Nanobody design against a DUF2249 domain-containing protein

The target is a DUF2249 domain-containing protein from an Ignavibacteriota bacterium.

Target sequence: MAINKITFDHRLNQGDYEAEKIFNTYKKINEGDEIALLTKSDPKKLYYKLFSKTRGSFHWVPLKEGPNEWKVIIEKSLTI

Starting nanobody, numbered sequentially along the chain: EVQLQASGGGLVQAGGSLRLSCAASRSVISTSNNGWYRQAPGKQRELVASIFSSGRTLYPDSVKGRFAISRDNAENTVYLQMNSLKPEDTAVYYCNTSPPGRLPFWGQGTQVTVSS

Predicted starting complex, target first:
Amino acid sequence: MAINKITFDHRLNQGDYEAEKIFNTYKKINEGDEIALLTKSDPKKLYYKLFSKTRGSFHWVPLKEGPNEWKVIIEKSLTI
Amino acid sequence: EVQLQASGGGLVQAGGSLRLSCAASRSVISTSNNGWYRQAPGKQRELVASIFSSGRTLYPDSVKGRFAISRDNAENTVYLQMNSLKPEDTAVYYCNTSPPGRLPFWGQGTQVTVSS
Repeated sequence: MAINKITFDHRLNQGDYEAEKIFNTYKKINEGDEIALLTKSDPKKLYYKLFSKTRGSFHWVPLKEGPNEWKVIIEKSLTI
Repeated sequence: EVQLQASGGGLVQAGGSLRLSCAASRSVISTSNNGWYRQAPGKQRELVASIFSSGRTLYPDSVKGRFAISRDNAENTVYLQMNSLKPEDTAVYYCNTSPPGRLPFWGQGTQVTVSS
């Protein structure tokens, strides 16, 4: 079964606008699909915003943890 | 809360093998994404293996074909088999567990040193 992966490169943009874009994508993808997020600062604020919109229906999987670059996989999960 | 115990590190000659273990204090391995990471002095901590709740695995090119992540859900443990070790694999290795809706829980590091 193929896993869809959509990448957001937010190294210049952080905030509520980007959270809304991530959430809109989350709504369109299937369980097990992945969103890759790349940032220059700790994306923890986005984690909390996404949690509030999805009630935690995702896995937060870090691939890079700074200090120069963060990369996170958000895997959609319908079980919490 | 999940507590992770990493073990299996040590000193090994180039070309050798090691197996790292990461035991979780709770029965969460089968429903979580689990990963192994490493950090060498002066470098970012980087992913070296991930196993998703689905069983899908992910490796960076630097270790692909040499490292293998696996899990034993009954033992609540994640493993990293490291083969064909090179001096550049020298680092502190960390495991983590990413349960649904949670930020990852991290284990303590275990030192791997590969001599030429």

Every structure and binding effect described here is a computational prediction, not a measurement.

The first candidate gives the nanobody aspartate in place of Ser32, arginine in place of Asn33 and leucine in place of Phe52. In CDR1, Ser32 grazes the target's His59, while Asn33 hydrogen-bonds to His59 and Glu75 and rests on Val61. Phe52, in CDR2, lies against the target's Glu34, Ile73 and Glu75. Predicted binding trails that of the starting design, which stays. The complex cannot be modelled reliably, and no single mutation can be blamed.

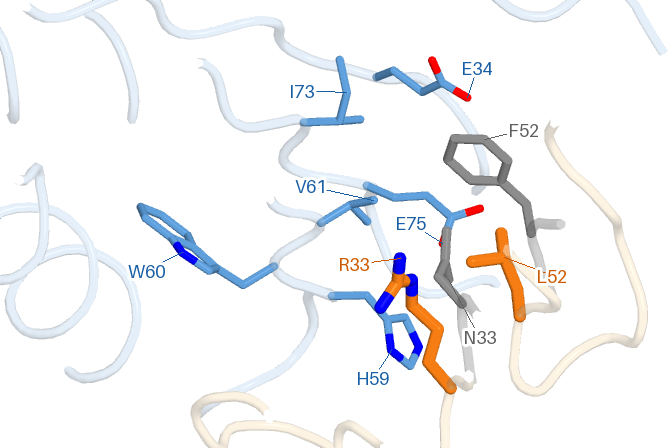
Arg33 and Leu52 near the target's Glu34, His59 and Glu75, with old side chains gray, new ones orange and target residues blue. Each close-up shows one of several predicted models, with close polar atoms joined by dashes; the text counts only contacts that most of the models share.

The next candidate has lysine in place of Arg56, a CDR2 residue that forms a salt bridge with the target's Glu34 and leans on Ile3. The nanobody is predicted to bind about as before, and Arg56 is kept. Lysine preserves the bridge but not the Ile3 contact, suggesting that the charge matters more.

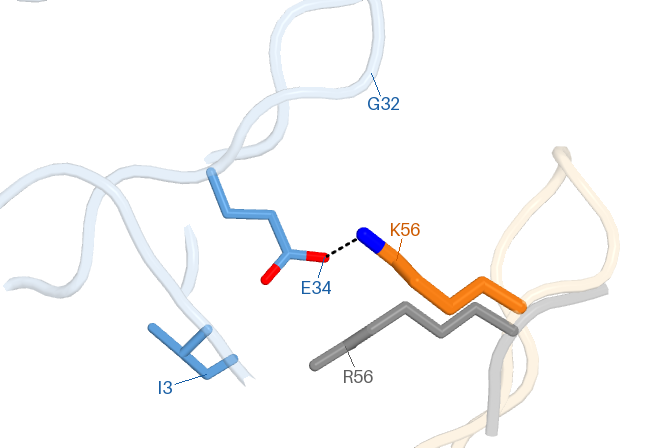
Lysine in place of Arg56, with the target's Ile3 and Glu34.

Lysine in place of Arg56 returns, with leucine in place of Ser32 and phenylalanine in place of Pro100. Arg56 pairs with the target's Glu34, Ser32 skims His59, and Pro100 in CDR3 rests on that histidine. The predicted interaction suffers badly, with no dependable pose. Since lysine alone is tolerated, suspicion falls on the bulkier residues at 32 and 100.

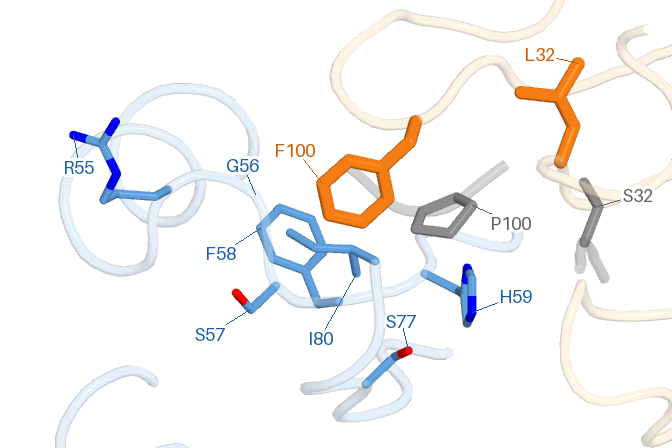
Phe100 and Leu32 near the target's Ser57, His59 and Ser77.

Another candidate combines serine in place of Asn33, leucine in place of Arg56 and arginine in place of Leu103. The first two originals bond with the target's His59, Glu75 and Glu34, while Leu103 in CDR3 nestles against Lys44, Tyr47 and Trp60. The set is predicted to be strongly affinity-reducing. Placement is uncertain, but a lost salt bridge and a positive charge near the target's Lys44 are both plausible costs.

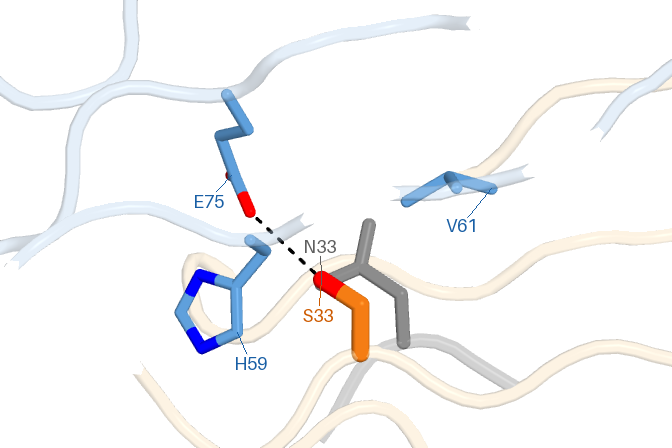
Serine in place of Asn33, with the target's His59, Val61 and Glu75.

Three CDR3 mutations follow: isoleucine in place of Asn96, serine in place of Pro100 and phenylalanine in place of Leu103. The original residues respectively brush the target's Pro62, rest on His59 and sit against Tyr47 and its neighbours. Predicted affinity goes down. No trustworthy structure emerges to explain why.

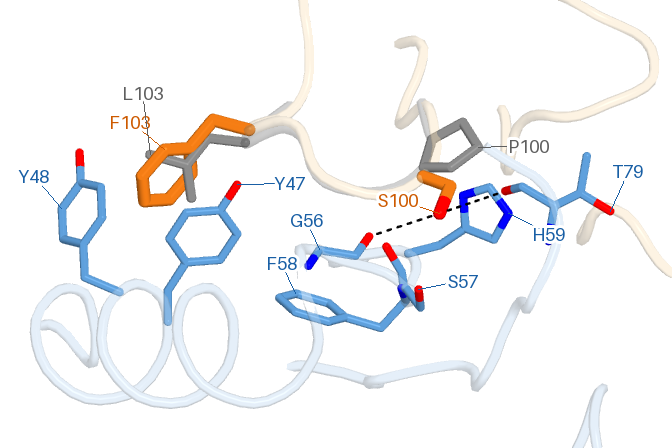
Phe103 and Ser100 near the target's Tyr47, Tyr48 and His59.

The next candidate has threonine in place of Pro104, whose ring lies against the target's Trp60 and Pro62. Predicted affinity is compromised, and the pose is uncertain. Proline may help by stiffening CDR3 while offering a nonpolar surface to the target's rings.

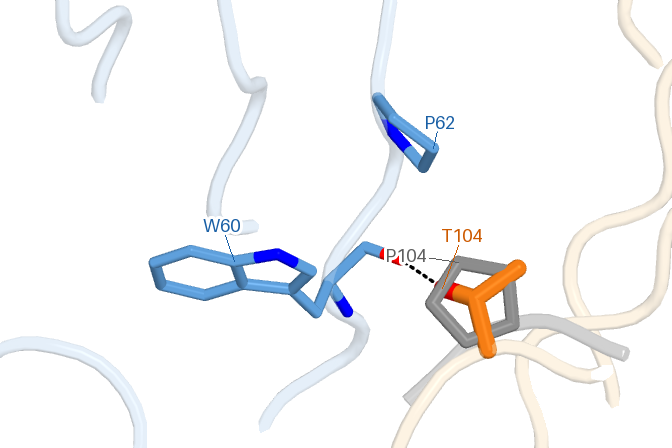
Threonine in place of Pro104, with the target's Trp60 and Pro62.

One candidate spans all three CDRs, with histidine in place of Asn33, tyrosine in place of Phe52 and arginine in place of Pro100. Asn33 bonds to the target's His59 and Glu75, Phe52 covers Glu34, Ile73 and Glu75, and Pro100 touches only His59. Predicted binding surpasses that of the starting design, making this the best design so far.

His33 gives up the hydrogen bonds and rests on the target's Val61, while Tyr52 gains a hydrogen bond to Glu34. Arg100 reaches the target's loop residues Ser57, Ser77 and Thr79, hydrogen-bonding to the latter two, and its backbone bonds to His59. The framework's Arg45 loses its salt bridge to the target's Glu65. The new polar contacts may outweigh the losses, but the credit cannot be divided among the mutations.

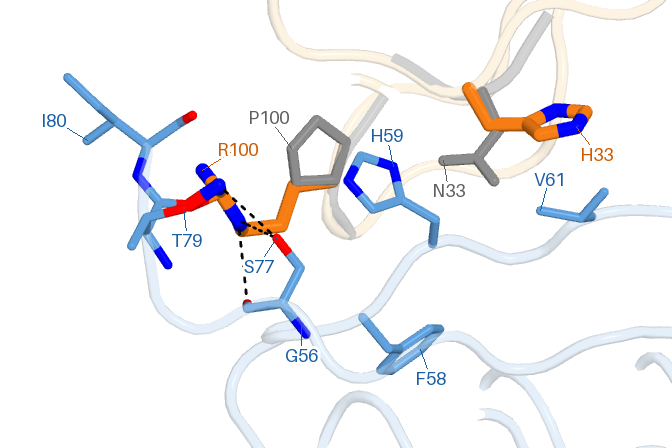
Arg100 and His33 near the target's His59, Val61, Ser77 and Thr79.

On that background comes isoleucine in place of Ser98, a CDR3 residue that hydrogen-bonds to the target's His59 and to the backbone of Trp60. The nanobody is now predicted to bind more readily, and this becomes the best design so far. Ile98 trades those bonds for packing on the target's Trp60 and Val61, a stretch of strand that seems to reward nonpolar cover. Elsewhere, His33 settles onto the target's His59 and the Arg45 salt bridge returns, while Pro104 leaves the target's Trp60 and Trp106 leaves Pro62.

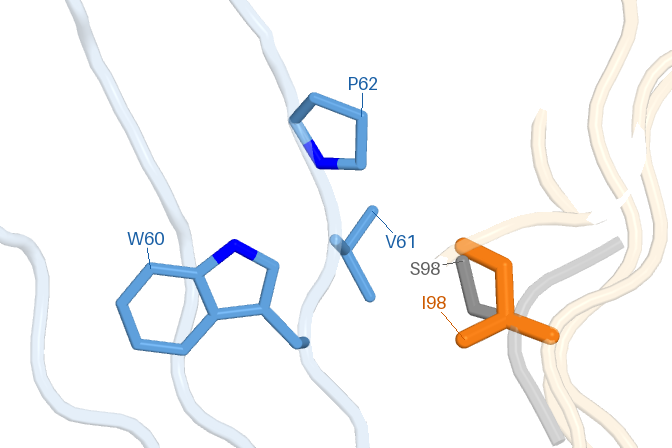
Isoleucine in place of Ser98, with the target's Trp60, Val61 and Pro62.

The next candidate puts proline in place of Gly101, whose backbone hydrogen-bonds to the target's Tyr47 and to the backbone of Gly56 and Phe58. The predicted interaction suffers severely, and no reliable pose is found. Proline lacks an amide hydrogen and restricts the backbone, so it probably cannot reproduce those bonds.

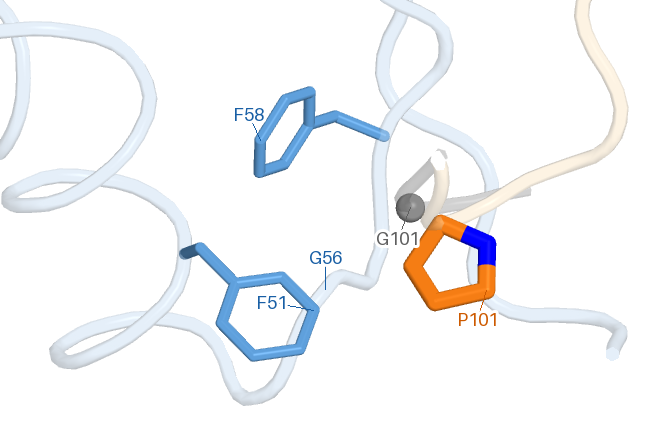
Proline in place of Gly101, with the target's Phe51, Gly56 and Phe58.

Asparagine in place of Arg56, alanine in place of Ile98 and isoleucine in place of Leu103 come together. The originals hold the target's Glu34, cover Trp60 and Val61, and press on Tyr47 and Trp60, respectively. The combination is predicted to reduce affinity greatly. The structure is uncertain, though losing a charge pair and nonpolar bulk together could account for it.

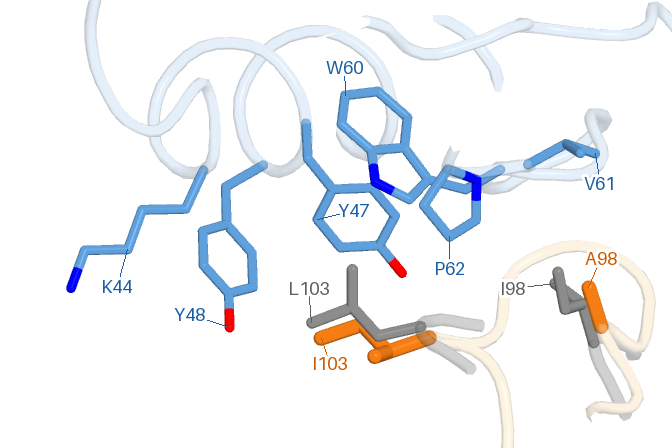
Ala98 and Ile103 near the target's Tyr47, Trp60 and Val61.

A single mutation follows, arginine in place of Ile98, which covers the target's Trp60 and Val61. Predicted affinity falls steeply, with no credible placement. A long, charged side chain probably fits poorly where small serine is tolerated and isoleucine is preferred.

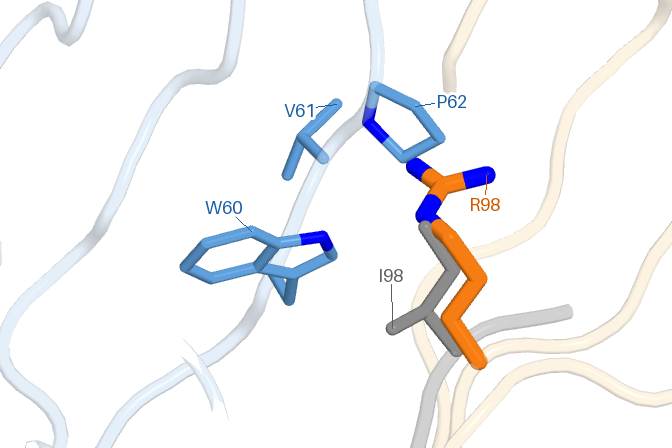
Arginine in place of Ile98, with the target's Trp60, Val61 and Pro62.

The next candidate has tryptophan in place of Arg100, which now lies along the target's Ser57, His59 and Ser77 and hydrogen-bonds to the backbone of Thr79. Predicted affinity is heavily compromised. Tryptophan bonds to the target's His59 and touches Ser77 and Ile80, but loses Ser57 and Thr79. A rigid ring may suit these polar loops less than a flexible hydrogen-bond donor does.

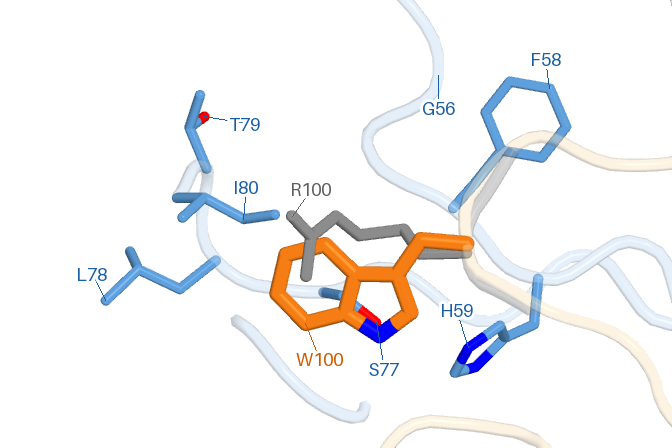
Tryptophan in place of Arg100, with the target's His59, Ser77, Thr79 and Ile80.

Another candidate carries phenylalanine in place of Tyr52, threonine in place of Arg56 and arginine in place of Gly101. Tyr52 and Arg56 both engage the target's Glu34, and Gly101 bonds to Tyr47, Gly56 and Phe58. Predicted binding falls far behind the best design so far. No pose is convincing, perhaps because both polar links to Glu34 disappear just as position 101 gains a large side chain.

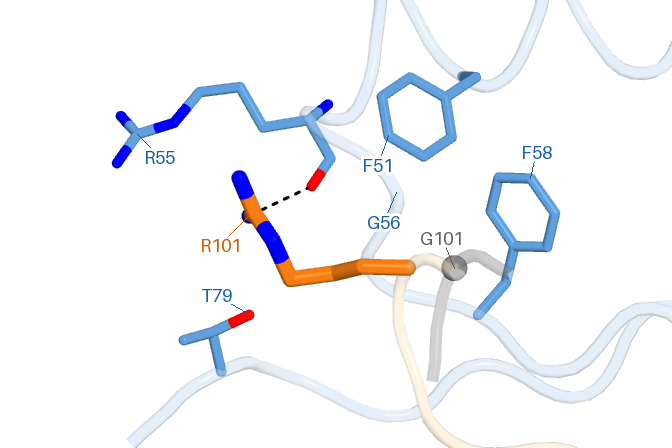
Arginine in place of Gly101, with the target's Phe51, Gly56 and Phe58.

Next come asparagine in place of Thr31, tyrosine in place of Leu103 and isoleucine in place of Pro104. Thr31 in CDR1 grazes the target's His59, Leu103 meets Tyr47 and Trp60, and Pro104 rests on Pro62. The nanobody is predicted to bind much less readily. Yet these contacts persist, with Tyr103 adding the target's Lys44 and Asn31 brushing Ile80, while Arg56 slips off Ile3. The contacts do not explain so large a drop.

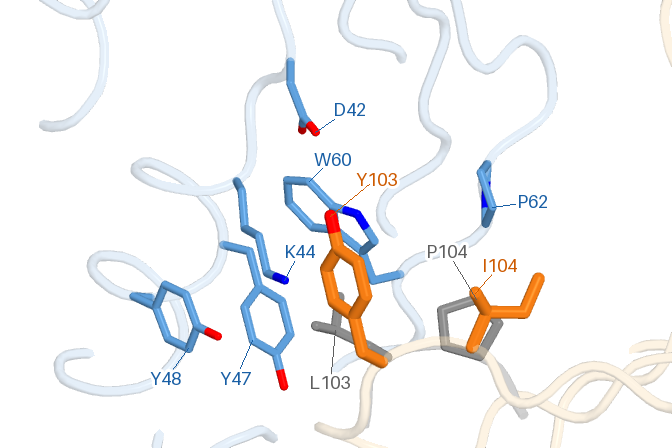
Tyr103 and Ile104 near the target's Lys44, Tyr47, Trp60 and Pro62.

A run of CDR3 changes next, with leucine in place of Gly101, phenylalanine in place of Arg102 and valine in place of Leu103. Gly101 makes its backbone bonds, while Arg102 skims and Leu103 presses on the target's Tyr47 and Trp60. The modelled interaction suffers greatly. With no reliable structure, the three effects cannot be separated.

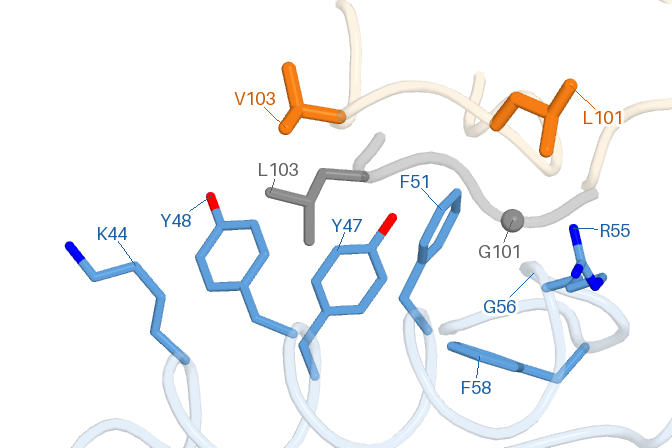
Leu101 and Val103 near the target's Tyr47, Phe51 and Gly56.

The next candidate puts aspartate in place of Leu103, which sits against the target's Tyr47, on a helix, and Trp60, on a strand. The mutation is predicted to be sharply affinity-reducing. Aspartate loses Trp60 and hardly reaches Tyr47. Arg56 shifts from the target's Ile3 to Met1, and Arg100 picks up Leu78. A short, charged side chain likely cannot replace leucine's cover of the aromatic rings.

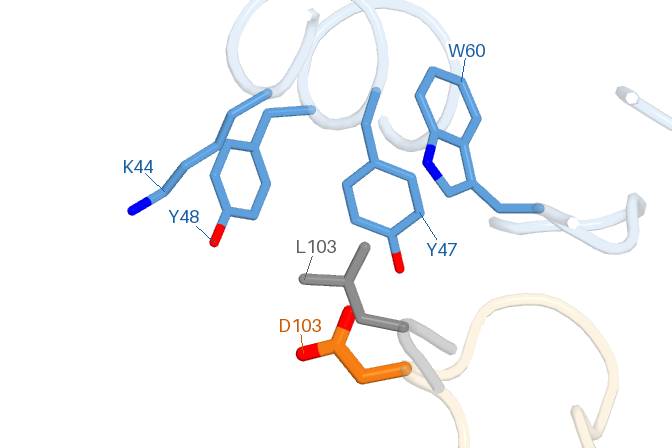
Aspartate in place of Leu103, with the target's Lys44, Tyr47 and Trp60.

Methionine in place of Gly101 alters the residue whose backbone bonds to the target's Tyr47, Gly56 and Phe58. Predicted affinity goes down a long way. Methionine touches the target's Phe51 and keeps the Gly56 bond, but the bonds to Tyr47 and Phe58 vanish, and Arg100 leaves Ser57. Accommodating a side chain appears to displace the loop's backbone.

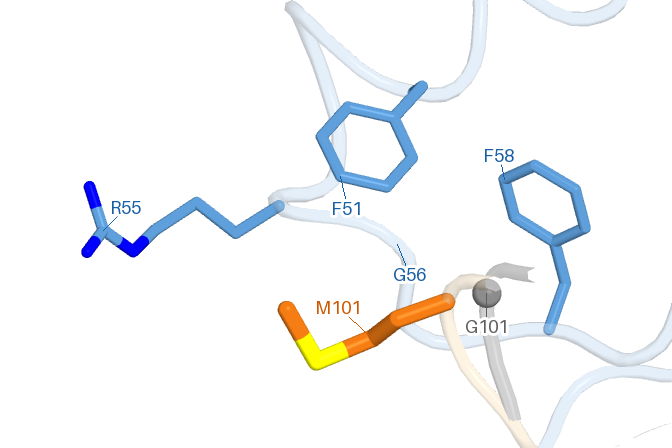
Methionine in place of Gly101, with the target's Phe51, Gly56 and Phe58.

Another candidate has tyrosine in place of Arg100, the residue spanning the target's Ser57, His59, Ser77 and Thr79. Predicted affinity is severely compromised. Tyrosine lies against the target's Gly56, Ser57, Ser77 and Thr79 but makes no hydrogen bond. Like tryptophan, it loses the bond to the Thr79 backbone, which packing apparently cannot replace.

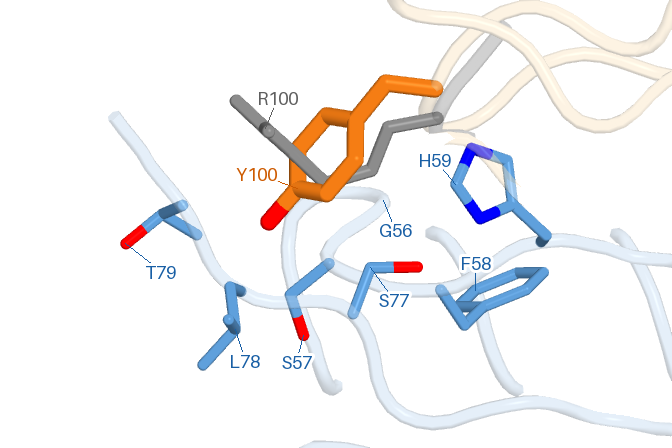
Tyrosine in place of Arg100, with the target's Gly56, Ser57, Ser77 and Thr79.

Leucine in place of Gly101 now appears alone, at the position bonded to the target's Tyr47, Gly56 and Phe58. Predicted binding trails the best design so far by a wide margin, with no secure pose. Together with proline and methionine, this suggests that the site needs glycine's small size or backbone freedom.

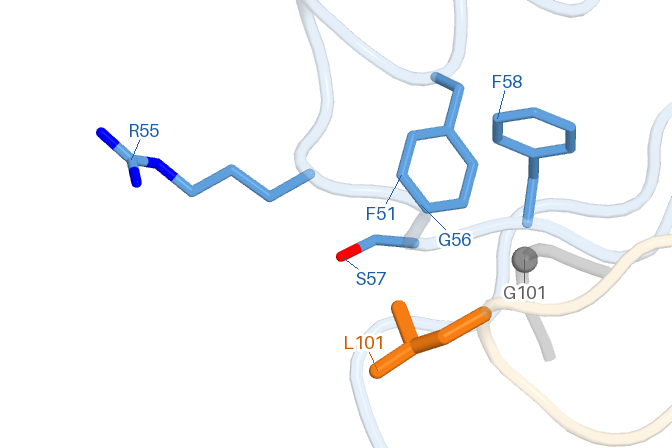
Leucine in place of Gly101, with the target's Phe51, Gly56 and Phe58.

The best design overall carries His33, Tyr52, Ile98 and Arg100. Its interface is modelled with confidence, and its predicted binding is far better than that of the start.

Final sequence: EVQLQASGGGLVQAGGSLRLSCAASRSVISTSHNGWYRQAPGKQRELVASIYSSGRTLYPDSVKGRFAISRDNAENTVYLQMNSLKPEDTAVYYCNTIPRGRLPFWGQGTQVTVSS

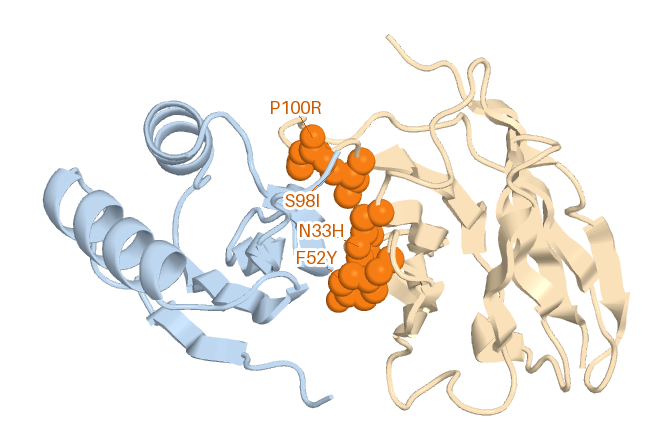
The final complex, with the target pale blue, the nanobody pale orange and side chains that differ from the start as orange spheres.

Against this target, the predictions favor a CDR3 fitted closely to the strand from Phe58 to Pro62. The nanobody does best with glycine at 101 for backbone hydrogen bonds, isoleucine at 98 over the target's Trp60 and Val61, leucine at 103 against Tyr47 and Trp60, and proline at 104 on Pro62. Position 100 favors arginine, which reaches the target's Thr79 backbone.

Around that core, the target's Glu34 is met by a positive charge at 56, where arginine and lysine perform similarly, and by Tyr52. Both Tyr52 and His33, which covers the target's His59 and Val61, belong to a favorable combination but are untested alone. The framework's contacts with the target, including Tyr37 with Pro62, Arg45 with Glu65 and Leu47 with Leu63, are never mutated.

The predictions argue against replacing Gly101, and against aromatic rings at 100, arginine at 98, aspartate at 103 and threonine at 104. Extra packing does not appear to repay the loss of the hydrogen bonds made at 100 and 101.